# Editing an antibody Fv against a ParB/Sulfiredoxin domain-containing protein

The target is a ParB/Sulfiredoxin domain-containing protein from Candidatus Hadarchaeia.

Target sequence: MEKREMRHFPLWWLVHTKEEREQLKRNIAELGIKEPIKVSKIGGIIVDGNLRYEIARELGIEVSFTYARFDELCYYALRSAKRLLRILNRKVKACLHQL

Starting Fv: VH: EVQLVQSGAEVKKPGASVKVSCKASGYIFTNSILYWVRQAPGQGLEWIGEIDPFNGKTNFNEKFKSRATLTVDTSTSTAYLELSSLRSEDTAVYYCAREVGYDYWGQGTLVTVSS VL: DIQMTQSPSSLSASVGDRVTITCKASQNVYRALAWFQQKPGKAPKGLIRSADTLESGVPSRFSGSGSGTDFTLTISSLQPEDFATYYCQQVFGDSKTFGQGTKVEIK

Computed backbone of the complex, before any changes:
């Protein structure tokens, strides 16, 4: 699995702020990556750990992979939706503040 | 097996530009960041910059930022370093490497800058 | 750019000696620090990643330690094949700078 082609979840970069990315990079640079990256069995799509995988590539850190359980796929989809809504809400608030 | 094969040695005059190629094989080209490192004769390693073939994003050592250009051609799995406004102190072996900290290095390309 | 300073610049030691090389970063790089070995006429070889993790095939006499700004590479019992120049590299910053190198010579 570690040498198979992996693909990021579509629009994965939209669910993380720049500050979240930098904080995670600092944490990973200090502590490493403890939990496996979760991947769909079909398509090799990273359903959990897209940002962790990107940072691991950047820092030269090996990571482990595991397949997501079926019940986990719904959880990860909902979590991604919630993160996207949170980011859009902050952008809307920022726009309104400038008015 | 992973291989990084670089273009041949170059001799240049001061003020010219050089373009070094690095052809990758044995892995998915867009999955790994490529790094460029040089070493002047008798000197240490100097990191030049990096490029992510997935999206073309680059980072540079500030020393080279104004003179270095990194590109990729994903159709040929080839990365390029172009260094402009060459000076005699740019004489070095130029390496491409995959994945920071690992053993995947190109064979090196000697660039000699002399008048 | 994060500056990396190695010491000593060179050293001479006998087979069997314990050798210690240090690397200091100008700012916090956490554990994002790699060590390389380079023999004359060869490309560098990775030894250690993430401050203390040995690369595959690297002998156990090599070890790394440290975090933040201060890092150490140790060779517990120097062997003839360990004659080389050693480099640290920080991989936390956008610019992934090397130390200036430490040449290890066998007496």
């Amino acid at each position: 699995m570690e040498k198979r082609e992996m693909r990021h979840f579509p629009l994965w970069w939209l669910v993380h702020t720049k500050e979240e990315r930098e904080q995670l990079k600092r944490n990973i640079a200090e502590l490493g990556i403890k939990e496996p990256i979760k991947v769909s069995k079909i398509g090799g799509i990273i359903v959990d750990g897209n940002l962790r995988y990107e940072i691991a590539r950047e820092l030269g850190i090996e990571v482990s992979f595991t397949y997501a359980r079926f019940d986990e796929l719904c959880y990860y989809a909902l979590r991604s939706a919630k993160r996207l809504l949170r980011i859009l809400n902050r952008k809307v608030k920022a726009c309104l503040h400038q008015l | 097996e992973v291989q990084l094969v670089q273009s041949g040695a170059e001799v240049k005059k001061p003020g010219a530009s050089v373009k070094v190629s690095c052809k990758a094989s044995g892995y998915i080209f867009t999955n790994s960041i490529l790094y460029w490192v040089r070493q002047a004769p008798g000197q240490g390693l100097e990191w030049i910059g990096e490029i992510d073939p997935f999206n073309g994003k680059t980072n540079f050592n500030e020393k080279f930022k104004s003179r270095a250009t990194l590109t990729v051609d994903t159709s040929t799995s080839t990365a390029y370093l172009e260094l402009s406004s060459l000076r005699s102190e740019d004489t070095a072996v130029y390496y491409c490497a995959r994945e920071v900290g690992y053993d995947y290095w190109g064979q090196g390309t000697l660039v000699t800058v002399s008048s | 750019d994060i500056q990396m300073t190695q010491s000593p610049s060179s050293l001479s030691a006998s087979v069997g000696d314990r050798v210690t090389i240090t690397c200091k970063a100008s700012q916090n790089v956490y554990r994002a620090l790699a060590w390389f070995q380079q023999k004359p006429g060869k490309a560098p070889k990775g030894l250690i990643r993430s401050a203390d993790t040995l690369e595959s095939g690297v002998p156990s006499r090599f070890s790394g330690s440290g975090s933040g700004t201060d890092f150490t590479l140790t060779i517990s019992s120097l062997q003839p094949e360990d004659f080389a120049t050693y480099y640290c590299q920080q991989v936390f910053g956008d610019s992934k700078t090397f130390g200036q190198g430490t040449k290890v010579e066998i007496k």

Every structure and binding outcome here comes from computation, not experiment.

## HC I28Y, N31D, Y102Q and LC Y30W

In the heavy chain (HC; each chain is numbered sequentially), Ile28 rests against target Arg4 and Glu5, the Asn31 backbone hydrogen-bonds to target Arg57, and Tyr102 bonds to the backbone of target Gly60. Light-chain (LC) Tyr30 covers target Arg26, Ala29 and Glu30. Scoring the four edits suggests essentially unchanged predicted binding, so the starting design remains the current lead.

HC Tyr28 and LC Trp30 preserve the packing, and HC Asp31 adds a hydrogen bond to target Tyr53. HC Gln102 releases target Gly60, which LC Arg49 picks up while losing its salt bridge to target Glu62. Gains and losses may cancel.

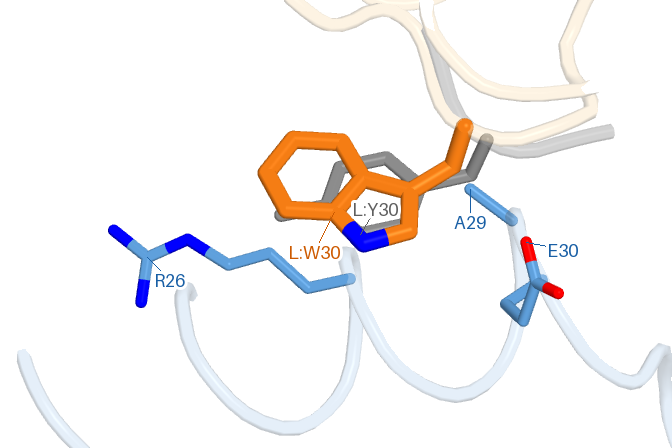
LC Y30W is shown with the old side chain gray, the new one orange, and target Arg26, Ala29 and Glu30 blue. Each close-up shows one of several predicted models, with close polar atoms joined by dashes; the text goes by what most predictions agree on, which may be fewer bonds.

## HC I28T, Y102F and LC D52N, K96L

HC Ile28 and Tyr102 meet the target's N-terminal loop and Gly60, respectively. LC Lys96 grazes target Glu58, and LC Asp52 has no steady partner. Predicted binding after these edits is worse than that of the current lead.

No reliable pose emerges to explain this. Phenylalanine lacks tyrosine's hydrogen-bonding hydroxyl, but the first variant tolerates losing the bond from HC Tyr102.

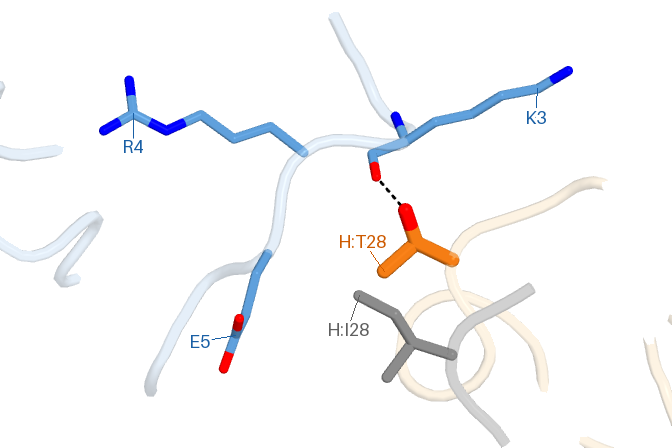
HC I28T appears beside target Lys3, Arg4 and Glu5.

## HC N31D

This edit puts a negative charge on HC Asn31, whose backbone bonds to target Arg57. Introduced alone, it is predicted to impair binding.

The pose is uncertain, leaving the cause open. The same edit is tolerated in the first variant, so its effect probably depends on the surrounding residues.

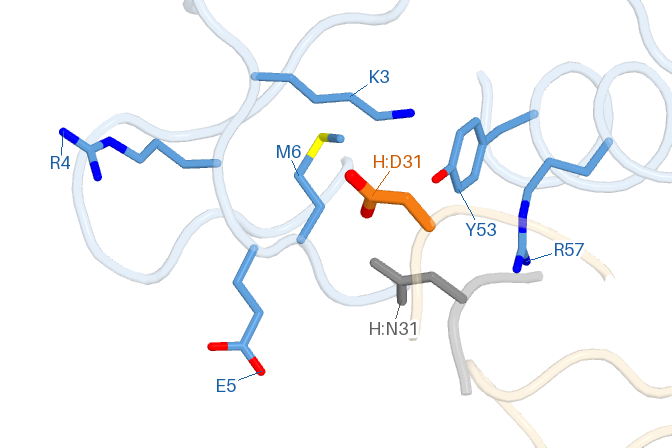
HC N31D is shown with target Lys3 to Met6, Tyr53 and Arg57.

## HC N31L, Y35R and LC Y30G, K96D

HC Asn31 bonds to target Arg57, HC Tyr35 and LC Lys96 brush target Glu58, and LC Tyr30 lies on the helix around target Ala29. This variant is expected to be a far worse binder than the current lead.

It cannot be placed with confidence. Glycine removes a packing ring and two other edits alter charge near the interface, but none can be blamed individually.

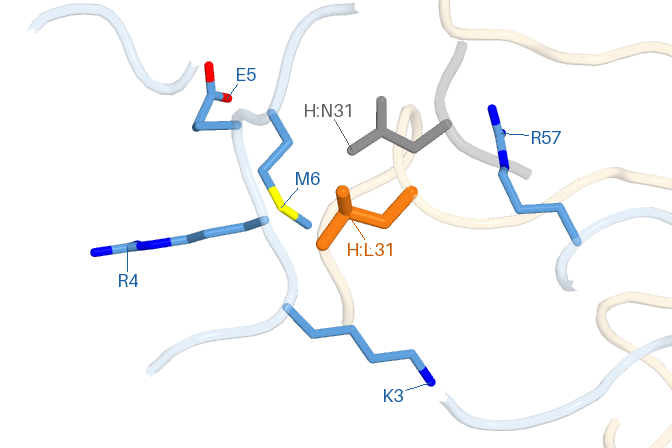
HC N31L sits near target Lys3 to Met6 and Arg57.

## HC Y35F and LC S50T, V91A, G93S

LC Val91 packs against target Leu59. HC Tyr35 skims target Arg57 and Glu58, LC Ser50 just reaches target Ile61, and LC Gly93 makes no lasting contact. With these edits, modelled binding is largely unaffected.

LC Ala91 loosens the contact with target Leu59, while LC Thr50 settles against target Ile61. HC Arg98 gains a salt bridge to target Glu2, and HC Val100 meets target Glu62. These gains plausibly offset the lost packing.

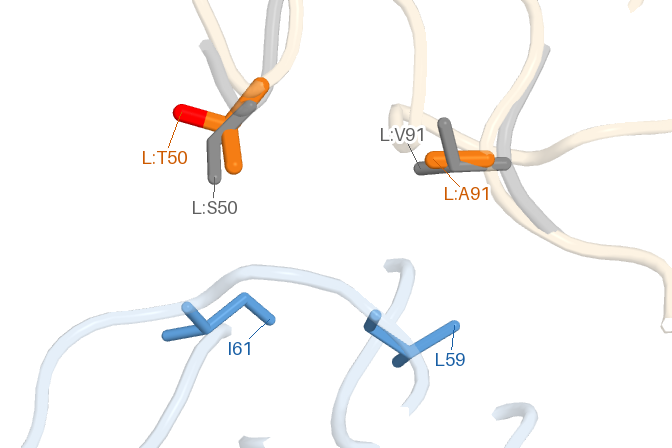
LC V91A and S50T are drawn with target Leu59 and Ile61.

## HC T30I, N31H, Y102N and LC R31I

The backbones of HC Thr30 and Asn31 hold target Arg57, and HC Tyr102 engages target Gly60. LC Arg31 bonds backbone to backbone with target Ala29 and leans on target Glu30. Predicted affinity after the edits is reduced.

No dependable pose shows why. Backbone bonds can survive substitution, but new side chains may reshape the loops presenting them.

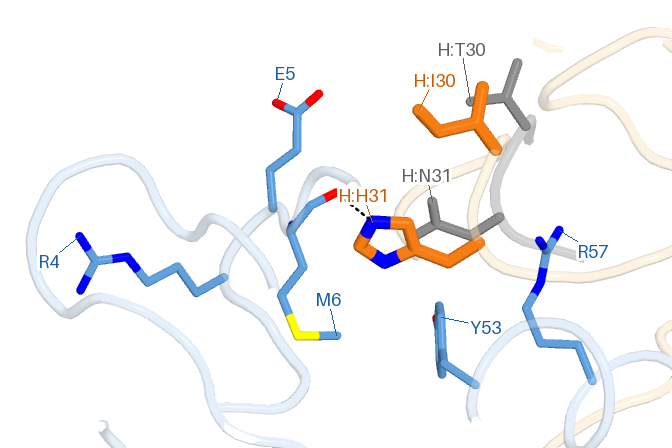
HC N31H and T30I appear with target Arg4 to Met6, Tyr53 and Arg57.

## HC I28T, V100Q, Y102F and LC K96Y

HC Val100 lightly touches target Glu58 and Gly60, where LC Lys96 and HC Tyr102 respectively also reach. HC Ile28 lies on target Arg4 and Glu5. Scoring this set predicts much poorer binding.

The pose is again unresolved. Glutamine might crowd the HC CDR3 loop, but HC I28T and Y102F also occur in an earlier losing variant, so the cause is unclear.

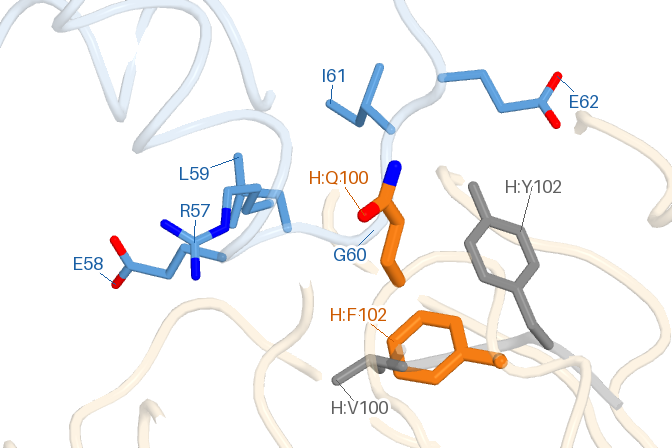
HC V100Q and Y102F are overlaid on the earlier design's pose beside target Arg57 to Glu62.

## LC R31K

LC Arg31, in CDR1, shares a backbone hydrogen bond with target Ala29 and packs against target Glu30. Computed binding after the edit is about on par with the current lead, which is still the starting design.

Lysine keeps the backbone bond and the positive charge but gives up the packing, which therefore seems to contribute little.

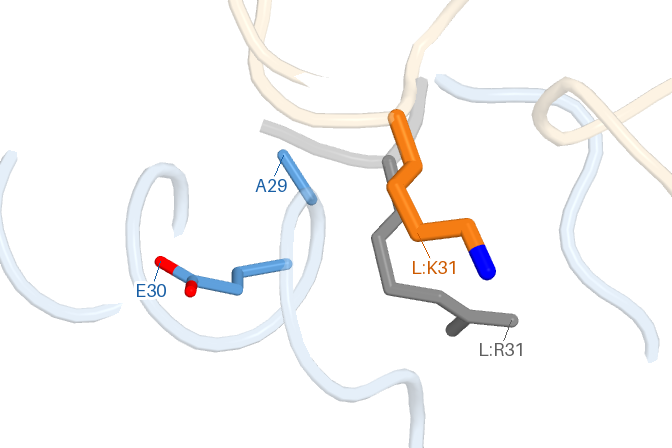
LC R31K faces target Ala29 and Glu30.

## HC F54R

HC Phe54, in CDR2, has no stable contact with the target. Introducing arginine here is predicted to improve binding greatly, and the variant becomes the current lead.

HC Arg54 forms a salt bridge with target Glu54, hydrogen-bonds to target His8 and lies against target Arg57. A long, positive side chain apparently reaches polar partners that a phenyl ring cannot use. This seems to outweigh both the nearby like charge and a lost salt bridge between LC Arg49 and target Glu62.

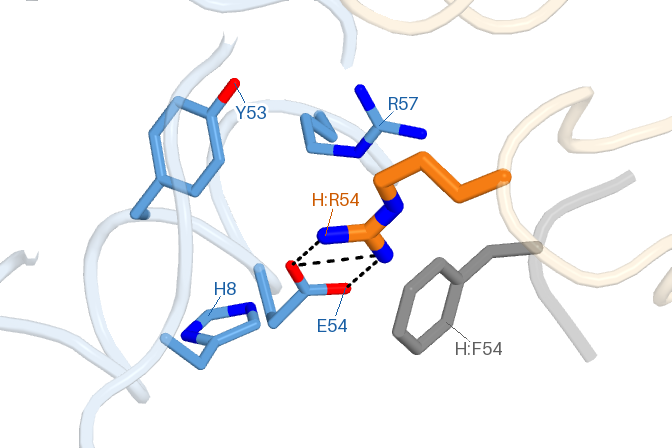
HC F54R is shown among target His8, Tyr53, Glu54 and Arg57.

## LC F92L

LC Phe92, in CDR3, spreads across target Lys25, Arg26 and Ala29, with its backbone bonded to that lysine. The variant is modelled as a worse binder than the current lead.

Leucine retains the backbone bond but loses the packing, and the return of the LC Arg49 salt bridge does not compensate. A broad ring probably covers this helical face better than a smaller, branched side chain.

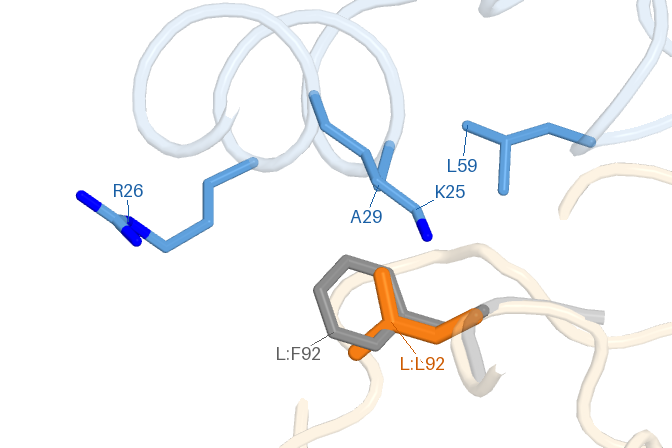
LC F92L appears with target Lys25, Arg26, Ala29 and Leu59.

## HC N31I and LC Y30F, A32S, S50G

In the current lead, HC Asn31 bonds to the backbones of target Glu2 and Arg4 as well as to target Arg57. LC Tyr30 covers the helix around target Ala29, while LC Ala32 and Ser50 graze target Ala29 and Ile61, respectively. With these edits, predicted binding suffers.

HC Ile31 trades the bonds to the target's N-terminal loop for packing, and HC Ile28 loses its hold on target Lys3 and Arg4. LC Phe30 packs as before. The rearrangement at that loop may cost more than new salt bridges from HC Glu99 and LC Arg49 return, though no edit is isolated.

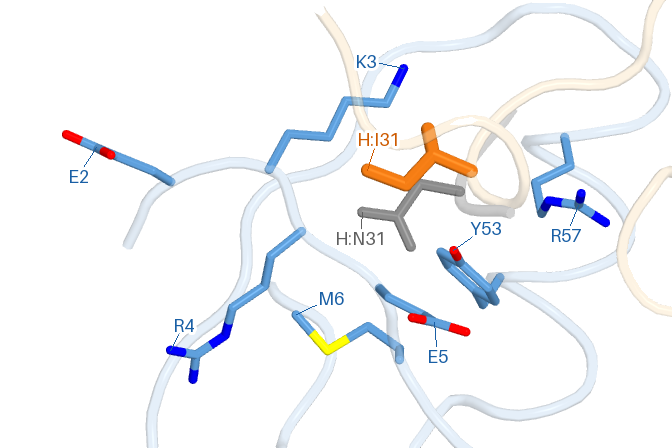
HC N31I lies near target Glu2 to Met6, Tyr53 and Arg57.

## HC N31D, E99K and LC D52S, E55Q

HC Asn31 links the target's N-terminal loop and Arg57, while HC Glu99 only skims target Arg57 to Gly60. Neither LC residue has a steady partner. Expected affinity after the edits is improved, and all four join HC F54R in the current lead.

HC Lys99 bonds to the backbone of target Glu58 and rests on target Gly60. HC Gly101 and Tyr102 gain bonds to the backbones of target Gly60 and Leu59, respectively, while HC Asp31 keeps only its bond to target Arg57. Lysine can donate a hydrogen bond to carbonyls exposed at a helix end, as glutamate cannot. That is a plausible source of the gain, but the credit belongs to the set.

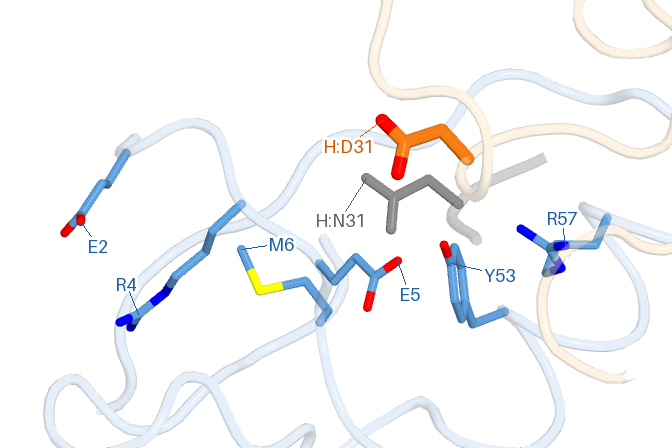
HC N31D is drawn with target Glu2, Arg4 to Met6, Tyr53 and Arg57.

## HC S32G, D52G, K99T and LC F92Y

HC Asp52 forms a salt bridge with target Arg57, which HC Ser32 brushes. HC Lys99 holds the backbone of target Glu58, and LC Phe92 covers target Lys25, Arg26 and Ala29. Scoring the edits points to far poorer predicted binding.

LC Tyr92 preserves the ring's contacts. However, HC Gly52 loses the salt bridge, HC Thr99 loses the hydrogen bond, and HC Arg54 parts from target Glu54. Disruption of this polar network is the likely cause.

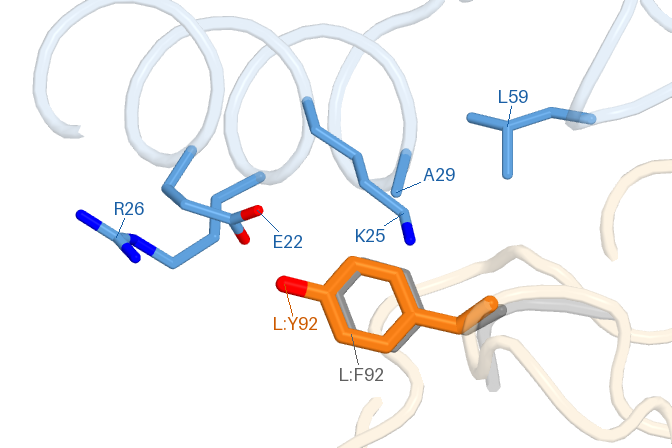
LC F92Y is shown with target Glu22, Lys25, Arg26, Ala29 and Leu59.

## HC D52Q

HC Asp52 pairs with target Arg57 while sitting close to the like charge of target Glu54. Computed binding after the edit is far worse than that of the current lead.

Neutral glutamine scarcely touches either residue. HC Asp31 also loses its bond to target Arg57, and HC Arg54 its salt bridge. The aspartate thus appears to organize neighboring contacts, a role worth more than relief from repulsion.

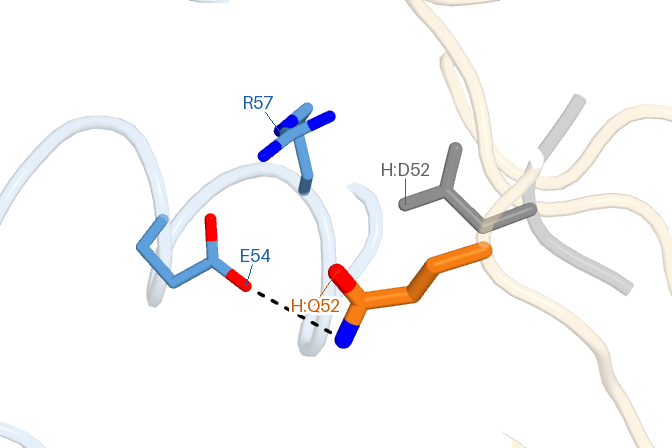
HC D52Q sits beside target Glu54 and Arg57.

## HC I33V, R54K, K99N and LC F92L

HC Ile33 grazes target Arg57 and Glu58, HC Arg54 pairs with target Glu54, and HC Lys99 bonds to target Glu58. LC Phe92 lies on the helix around target Arg26. Together, the edits are predicted to impair binding.

HC Lys54 switches its salt bridge to target Glu5, and HC Asn99 bonds to the backbone of target Arg57. HC Gly101 and Tyr102 lose contacts around target Gly60. LC Leu92 again sheds its packing, and since that edit is unfavorable alone, it may explain part of the decline.

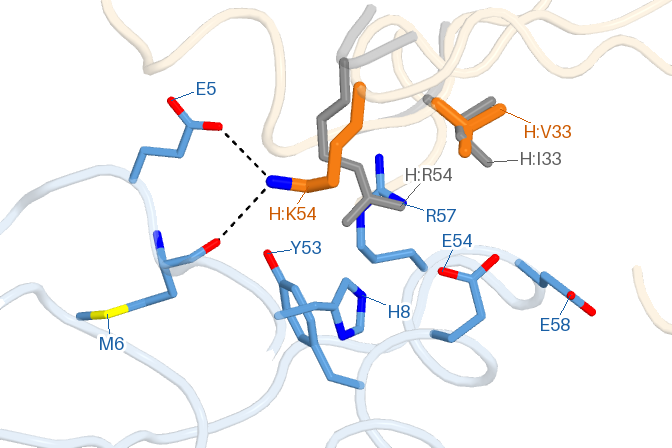
HC R54K and I33V appear with target Glu5, Met6, His8, Glu54, Arg57 and Glu58.

## The resulting design and what the target favors

The best design carries HC N31D, F54R and E99K with LC D52S and E55Q. It is predicted to bind far better than the start, with moderate confidence in the modelled interface.

Final Fv: VH: EVQLVQSGAEVKKPGASVKVSCKASGYIFTDSILYWVRQAPGQGLEWIGEIDPRNGKTNFNEKFKSRATLTVDTSTSTAYLELSSLRSEDTAVYYCARKVGYDYWGQGTLVTVSS VL: DIQMTQSPSSLSASVGDRVTITCKASQNVYRALAWFQQKPGKAPKGLIRSASTLQSGVPSRFSGSGSGTDFTLTISSLQPEDFATYYCQQVFGDSKTFGQGTKVEIK

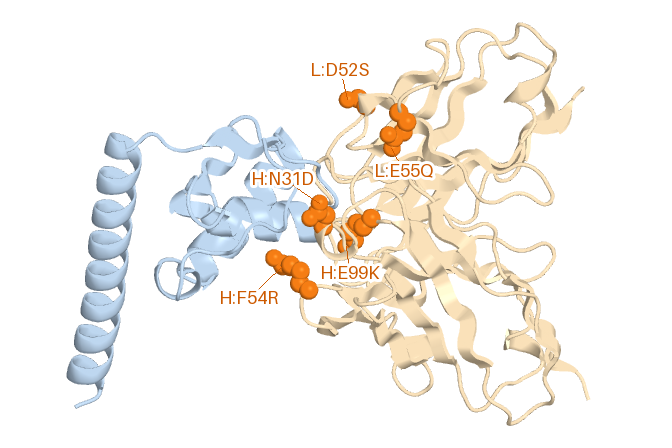
The final complex shows the target in pale blue and the binder in pale orange, with side chains changed from the start as orange spheres.

The predictions favor complementary charges on the target's Glu54–Arg57 helix: aspartate at HC 52 for target Arg57, and arginine at HC 54 for target Glu54. Single edits support both. The backbones of HC 30 and 31 also hold target Arg57, although the preferred side chain at HC 31 depends on context.

At target Glu58 to Gly60, they favor hydrogen bonds to the backbone, supplied by HC Lys99, Gly101 and Tyr102, though the evidence for lysine comes only from combined edits. The helix from target Lys25 to Glu30 suits aromatic rings, most clearly at LC 92 and probably at LC 30, while LC 31 accepts arginine or lysine.

The predictions argue against neutralizing HC Asp52, replacing the LC 92 ring with leucine and, less certainly, shortening HC Lys99 or stripping the side chain from LC 30.